# Antibody Fv substitutions against an Alphaproteobacteria toxin

The target is a toxin from Alphaproteobacteria: MPASNLTAYRLTPAAQCDLEDIWLYTAQTWSMAQADRYTDIIEDTFDRLLFMPEMARERPEFDPPVRIHPSSRHLIIYRVEQDQLIILRVLGAGQDWQTILRAADQ

Starting Fv, numbered sequentially along each chain: VH: QVQLKESGPGLVAPSQSLSITCTVSGFSVSARSVHWVRQPPGKGLEWLGVIWADGLLLYNSALMSRLSINRDNSKSQVFLKLNSLQTDDTAIYYCARDKPGHFGSFAYWGQGTLVTVSA VL: DIQMTQSPASLSASVGETVTITCRASENVGLLLAWYQHKQGKSPQLLVYNANNLAEGVPSRFSGSGSGTQFSLKINSLQPEDFGSYYCQHSRNIPLTFGGGTKLEIK

Co-folded model of the target and the binder:
């Protein structure tokens, strides 16, 4: 399993908003406890991506290329730049994430 | 508040199996990684393995053939099983959790449980 | 596996002194190094993560430094509660490994 030199991950403002929206929706729909648990799952996935950043392939159909890894009902969109792991978006797997990501490329 | 507590058998005979339970509170065992670490008497700390939120298991290769980690979210528990015990498996066993964002930096530890493997 | 070599294995010092414990990794671990305090009968306590960041609640008299293969833990103005064992540990790859420890005794 490839080793990583990365010490931390960083969320873009858009990814931070994505997480806040996920927490709020989950809390309103089920409970604050469920929202905390769900965001814990997503953050545990961030930690694994930091440890093994190349476990998802680069997607050259996006410019610049991104990597996409699932976490529960969401997809984590990320990239490694200048020895940093950058979380670009956290999008619902049922959303039209391909269109969302292509629009951001523009 | 994140808390972890180990419970184990105390004394176990060689060639038997060891089972240790880590009971947690303040987080879900299916939502955060949990590690196992041991310390033989008079020796240093040894990392044993981790279970990730999604169930991925990574083990110390030195123990991999004898070691298994499982969990039960409904009981807030993570389990360590070590088969074919030898006397040098005598140690204090800990469960631990990472500082969020810093895999492998153990900010939360249980109190530890001593297991003695003796004929 | 990456081996972590700590020195000294044991150390005696007086309250108020400054001590330094060193840790060498057999391979480059970047900044992926943690320090722990472990008092007998207690669980380990994280002191430093990522080589030079103090963990929450750790007194500022503790500091970590280094990168790559050479690391140090420094304790300024040693206090009676600082006696115990200290361990370094890398998290670059599997297995995570610890140094052999340094036992700090207060004179």
């Amino acid at each position: 399993m490839p080793a990583s030199n990365l010490t931390a991950y960083r969320l873009t403002p858009a990814a931070q908003c994505d997480l806040e929206d996920i927490w709020l929706y989950t809390a309103q729909t089920w409970s604050m406890a469920q929202a905390d648990r769900y965001t814990d799952i997503i953050e545990d996935t961030f930690d694994r991506l930091l440890f093994m950043p190349e476990m998802a392939r680069e997607r050259p159909e996006f410019d610049p290329p991104v990597r996409i890894h699932p976490s529960s009902r969401h997809l984590i969109i990320y990239r490694v730049e200048q020895d940093q792991l950058i979380i670009l978006r956290v999008l619902g797997a049922g959303q039209d994430w391909q269109t969302i990501l292509r629009a951001a490329d523009q | 508040q994140v808390q972890l507590k180990e419970s184990g058998p105390g004394l176990v005979a060689p060639s038997q199996s060891l089972s240790i339970t880590c009971t947690v509170s303040g987080f879900s065992v299916s939502a955060r990684s949990v590690h196992w670490v041991r310390q033989p008497p008079g020796k240093g700390l040894e990392w044993l393995g981790v279970i990730w939120a999604d169930g991925l298991l990574l083990y110390n290769s030195a123990l991999m053939s004898r070691l298994s980690i499982n969990r039960d979210n409904s009981k807030s528990q993570v389990f360590l099983k070590l088969n074919s015990l030898q006397t040098d498996d005598t140690a204090i066993y800990y469960c631990a959790r990472d500082k969020p964002g810093h895999f492998g930096s153990f900010a939360y530890w249980g109190q530890g449980t001593l297991v003695t493997v003796s004929a | 596996d990456i081996q972590m070599t700590q020195s000294p294995a044991s150390l005696s010092a007086s309250v108020g002194e400054t001590v330094t414990i060193t840790c060498r990794a057999s391979e480059n671990v970047g900044l992926l190094l943690a320090w722990y305090q472990h008092k007998q009968g207690k669980s380990p306590q994280l002191l430093v993560y990522n080589a030079n960041n103090l963990a929450e609640g750790v007194p500022s008299r503790f500091s970590g430094s280094g990168s790559g293969t050479q690391f140090s833990l420094k304790i300024n103005s040693l206090q009676p509660e600082d006696f115990g064992s200290y361990y370094c540990q890398h998290s670059r790859n599997i297995p995570l490994t610890f140094g052999g420890g340094t036992k700090l005794e207060i004179k």

Every structure and binding outcome here is a computed prediction, and none is a measurement.

## CDR-H3, the light chain and the target's arginines

VH G101R with VL L32Q/N50Q: a worse predicted binder than the starting design, which remains the reference. VH R101 reaches target Y9 but gives up glycine's backbone hydrogen bond to target D47. Both VL glutamines only graze the target, and packing on target N5 and T7 disappears, along with a hydrogen bond to the T7 backbone. The new contacts apparently do not cover these losses.

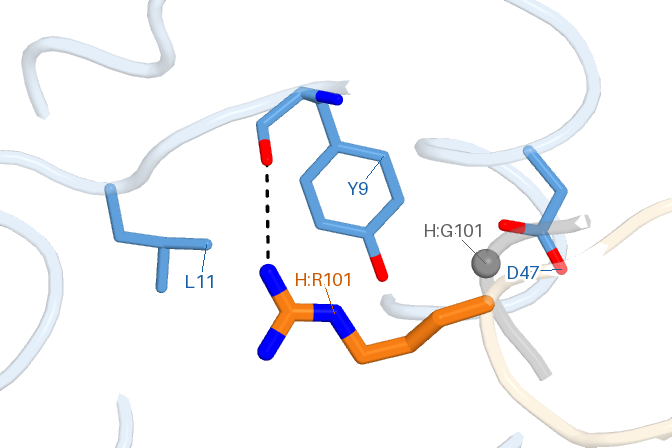
VH G101R near target Y9, L11 and D47, with the old side chain gray, the new one orange and target residues blue. The close-ups each come from a single predicted structure, whose polar contacts are dashed; the text goes by what most predictions agree on, which may be fewer bonds.

As modelled, VH S28Q/D54G is a large loss for binding. In the reference, VH S28 hydrogen-bonds to target R37 and VH D54 forms a salt bridge with target R48. The candidate cannot be placed reliably, so its contacts are unknown, but removing the charge partner of R48 is a plausible cost.

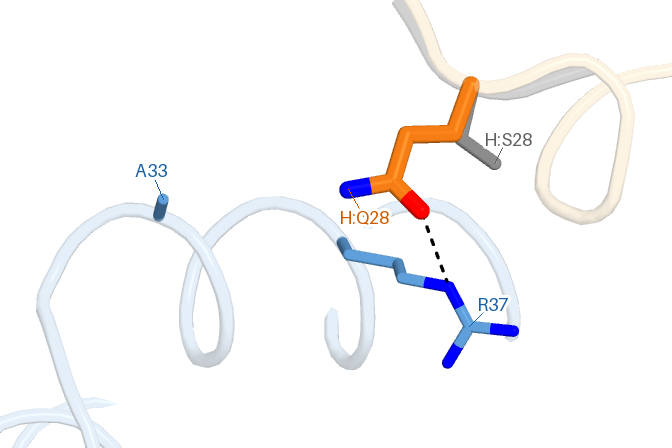
VH S28Q beside target A33 and R37.

Predicted binding, given VH S30I/D98N, rises. VH I30 trades serine's hydrogen bond to target R37 for glancing contact with target R37 and I41, while VH 98 has no steady target contact before or after. The contacts do not explain the gain. Both substitutions pass into the new reference.

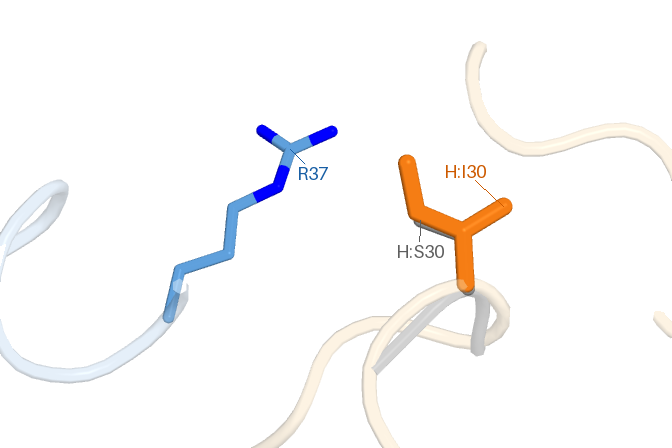
VH S30I beside target R37.

## CDR-H1 and the light-chain loops

Grafting VH A31M and VL I94V onto the reference greatly loosens its predicted grip. VH A31 rests against target R37 and D40, and VL I94 against target F51. One side chain grows and the other shrinks, but the candidate has no dependable pose to show why the pair does poorly in this background.

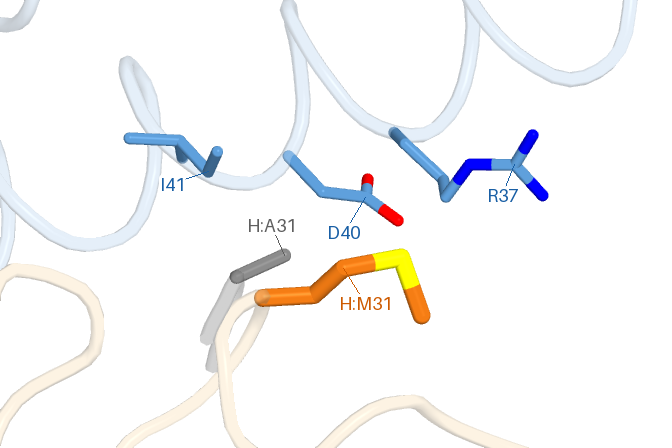
VH A31M with target R37, D40 and I41.

Relative to the reference, VH I30L/P100W with VL N50V sharply weakens the predicted association. No clear binding mode emerges. Valine lacks the amide with which VL N50 probably bonds to the target T7 backbone, and tryptophan adds bulk where VH P100 only brushes target D47. Either could matter, as could the change at VH 30.

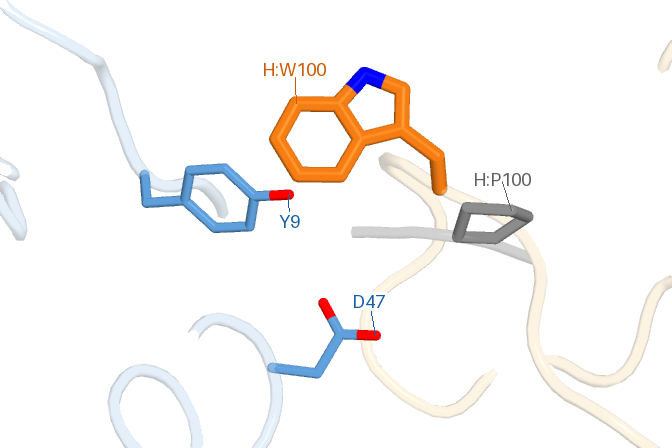
VH P100W, laid onto the reference pose, near target Y9 and D47.

VH R32K with VL N50T: a much worse binder in the prediction. Lysine still lies against target D40 but loses arginine's salt bridges to target D40 and E43. Threonine likewise stays against target T7 without the hydrogen bond to its backbone. Both substitutions look conservative, which suggests that the reach and geometry of the polar groups matter as well as their charge or polarity.

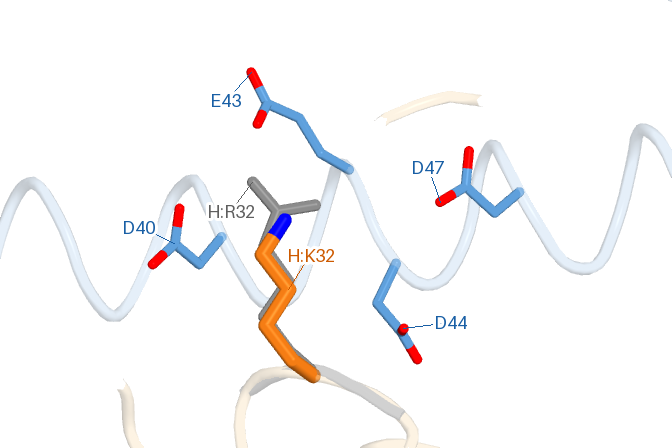
VH R32K among target D40, E43, D44 and D47.

## CDR-H2 and CDR-H3 along the target helix

By prediction, VH S28Y/W52Y with VL G30P is a major loss for binding. VH Y28 keeps the contact with target R37, and VL P30 sits more closely against target N5. VH Y52 covers only target R48, where tryptophan also covers D47. The smaller ring may fit less well, or proline may strain CDR-L1.

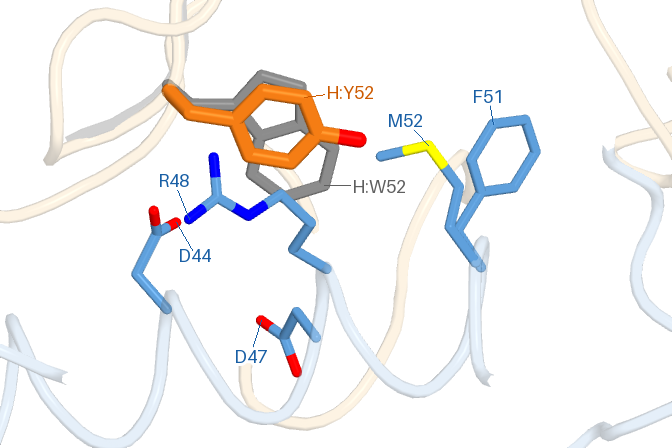
VH W52Y with target D44, D47, R48, F51 and M52.

With VH L56W and VL V29Q, computed binding drops steeply. Tryptophan keeps leucine's contact with target R48 and adds target M52, while VL 29 skims target N5 either way. These contacts leave the drop unexplained.

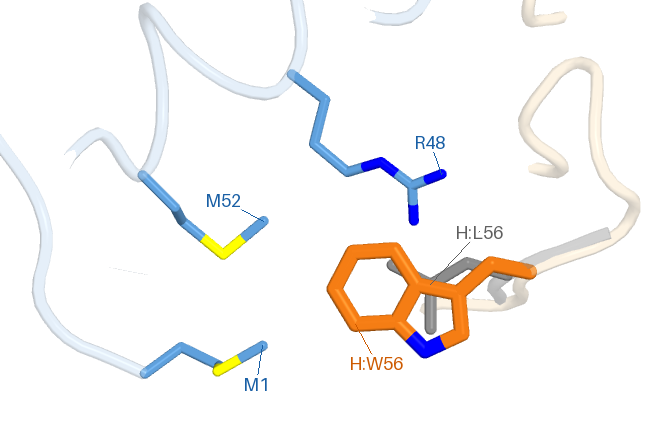
VH L56W near target M1, R48 and M52.

Adding VH G101D and VL L32S to the reference loosens its modelled grip considerably. VH 101 exchanges its backbone bond to target D47 for a hydrogen bond to target Y9, and brings a negative charge close to target E43. Serine gives up leucine's packing on target T7. Repulsion and lost packing may both contribute.

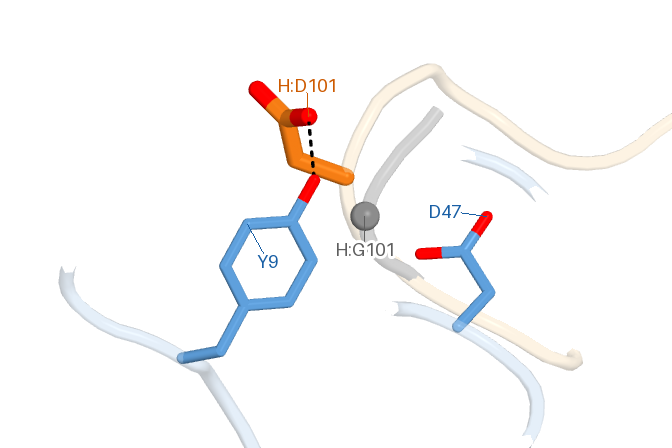
VH G101D with target Y9 and D47.

Compared with the reference, VH S33T/A53L/L58E greatly weakens the computed association. In the reference, VH S33 and A53 both make backbone hydrogen bonds to target D44, and VH L58 lies at the edge of target F51. The candidate's placement is uncertain, but larger side chains could prevent such a close approach to D44.

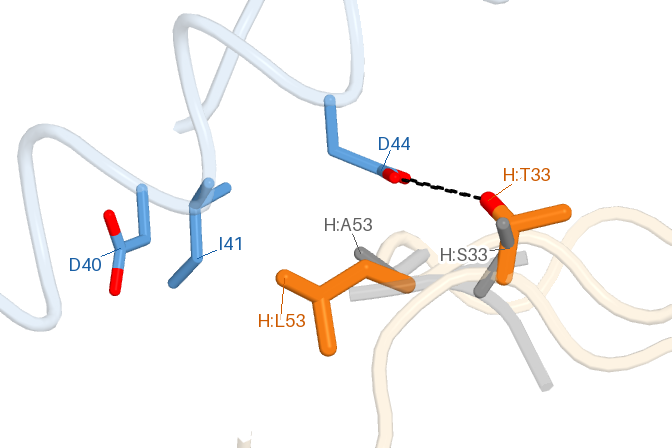
VH A53L and S33T with target D40, I41 and D44.

VH L56Y/H102P with VL N93R: a far worse predicted binder. Tyrosine lies against target R48 as leucine does, and the other two positions remain marginal to the interface. The contacts offer no clear cause, although proline could alter the shape of CDR-H3.

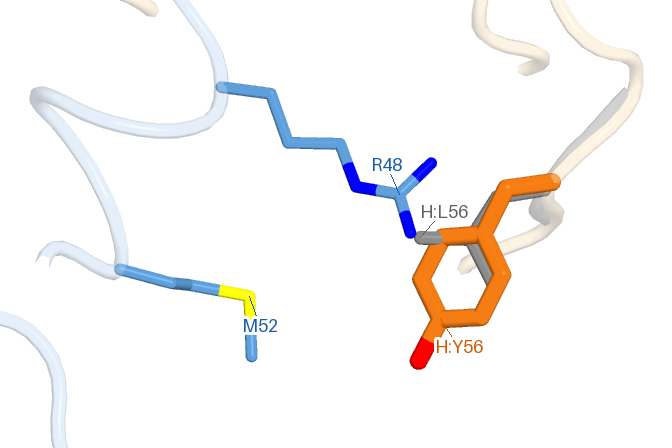
VH L56Y beside target R48 and M52.

In the model, VH D54M/L56P is a heavy loss for binding. Both original residues engage target R48, aspartate through a salt bridge and leucine through packing. No trustworthy pose results. Methionine cannot pair with the charge and proline may distort the loop, so the hold on R48 probably suffers.

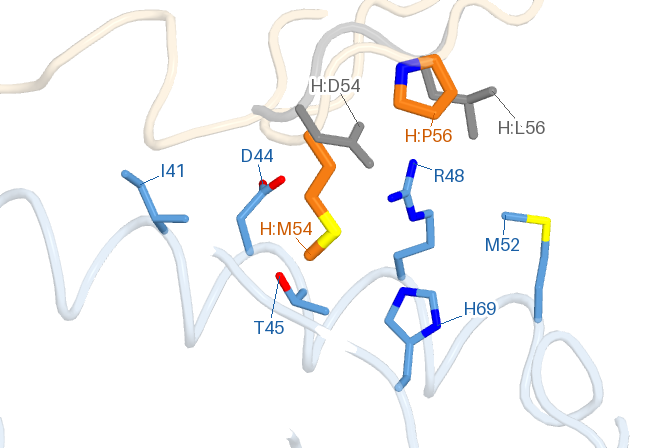
VH D54M/L56P, laid onto the reference pose, with target residues including D44, R48 and M52.

## CDR-H1 and the contacts around target N5 and T7

Given VH A31I and VL L31G, expected binding falls sharply. Glycine removes the side chain that leans on target T7, and isoleucine puts a branched group where alanine meets target R37 and D40. Lost packing and crowding are both possible, but the pose is too uncertain to tell.

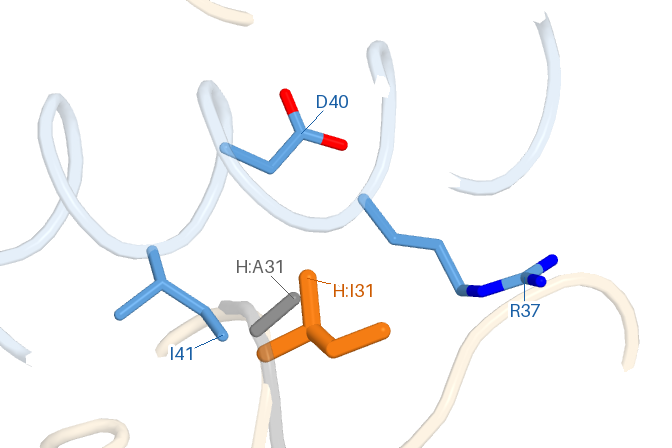
VH A31I with target R37, D40 and I41.

Placing VH W52Q and VL R92N in the reference leaves its predicted grip much looser. The substitutions remove the broad ring lying on target D47 and R48 and shorten the side chain that hydrogen-bonds to target N5. The candidate finds no settled position, perhaps because neither replacement can reproduce those contacts.

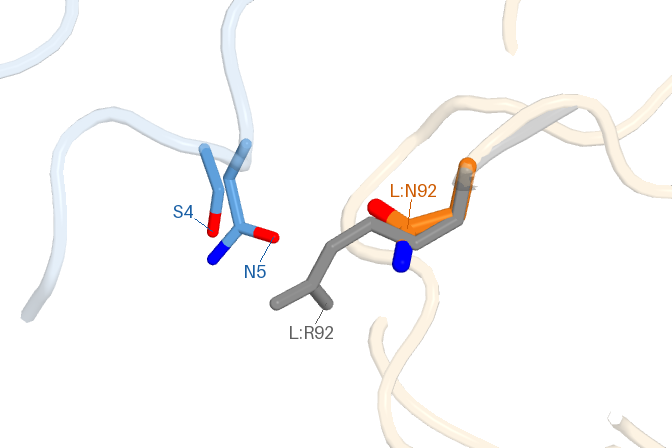
VL R92N, laid onto the reference pose, near target S4 and N5.

Relative to the reference, VH V29R/A31M with VL I94V strengthens the predicted association. VH 29, previously without steady contact, now joins VH I30 and M31 in making backbone hydrogen bonds to target D40. Methionine extends alanine's packing to target I41, and VL V94 stays on target F51. Some packing shifts elsewhere: VH L58 gains target M52, while VH S28 leaves target R37 and VH W52 leaves target D47.

VH A31M with VL I94V alone fares far worse on the same reference, so VH V29R makes the difference in this combination. Since its contact is through the backbone, it may act by reshaping CDR-H1. All three substitutions are carried forward.

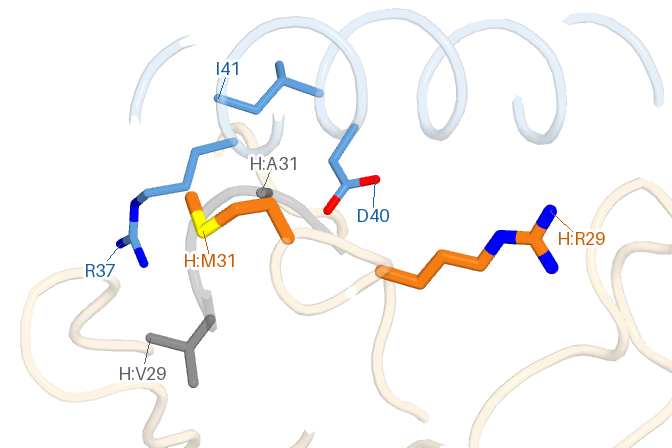
VH V29R/A31M with target R37, D40 and I41.

## In and around CDR-H3

VH L57T/K99R: a better predicted binder, and the new reference. Neither position touches the target steadily before or after, so any effect is presumably indirect. The backbone bond from VH G101 to target D47 disappears, which suggests that it is dispensable here.

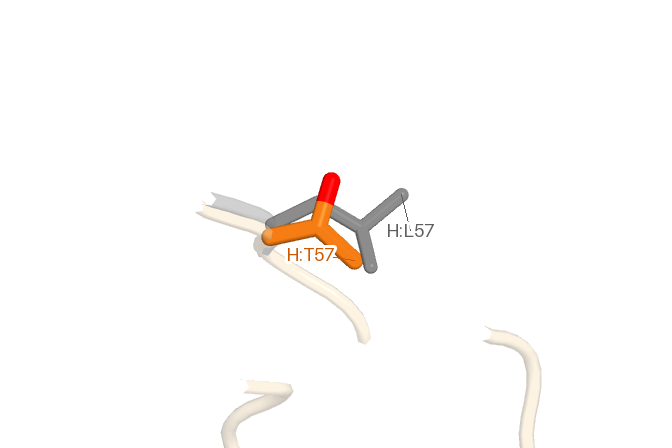
VH L57T, with no target residue close enough to be drawn.

As computed, VH H102W/F103I with VL L32S is a large loss for binding. VH I103 touches target D47 and L50 as well as phenylalanine's partner F51, but VH W102 loses histidine's faint contacts. VL S32 lets go of target N5 and T7, VL L31 loses its packing on T7, and VL N50 loses its bond there. The bond from VH R29 to target D40 also goes. Release of the target loop is a likely contributor, and the reference stands.

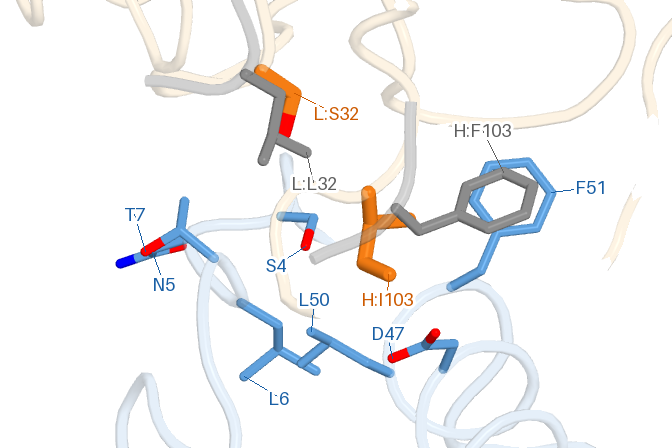
VH F103I and VL L32S with target residues including N5, T7, D47, L50 and F51.

## The whole interface

The best design carries VH V29R/S30I/A31M/L57T/D98N/K99R and VL I94V. It has a confidently modelled interface and is predicted to bind far better than the start.

Its sequence: VH: QVQLKESGPGLVAPSQSLSITCTVSGFSRIMRSVHWVRQPPGKGLEWLGVIWADGLTLYNSALMSRLSINRDNSKSQVFLKLNSLQTDDTAIYYCARNRPGHFGSFAYWGQGTLVTVSA VL: DIQMTQSPASLSASVGETVTITCRASENVGLLLAWYQHKQGKSPQLLVYNANNLAEGVPSRFSGSGSGTQFSLKINSLQPEDFGSYYCQHSRNVPLTFGGGTKLEIK

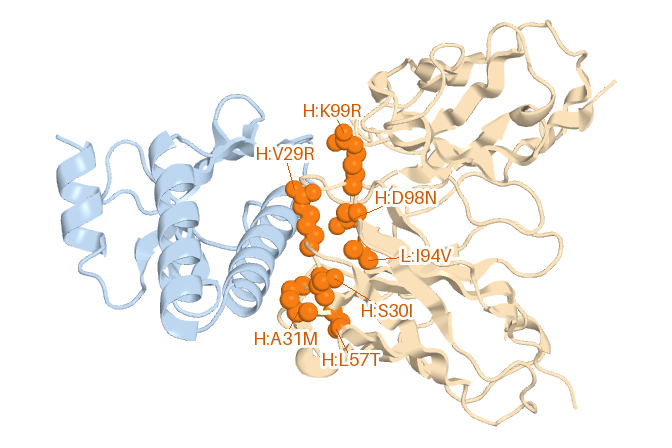
The final complex, with the target pale blue, the binder pale orange and side chains that differ from the start as orange spheres.

On the acidic face of the target helix, the predictions favor close backbone contact, from VH 29 to 31 at target D40 and from the small VH S33 and A53 at target D44. Arginine suits VH 32, where it finally bridges target D40, E43 and D47. Methionine at VH 31 is favored only in the company of VH R29.

Around target R48, they favor aspartate at VH 54, tryptophan at VH 52 and leucine at VH 56. Target F51 and M52 take hydrophobic partners: VH F103, VH L58 and VL V94. The target loop at N5 and T7 is best served by leucines at VL 31 and 32, with hydrogen bonds from VL N50 and R92.

The predictions disfavor candidates that remove these salt bridges, put a charge at VH 101 or an aromatic ring at VH 56, make VL 32 polar, or introduce proline into the loops. Those substitutions all come in combinations, so each warning is an inference.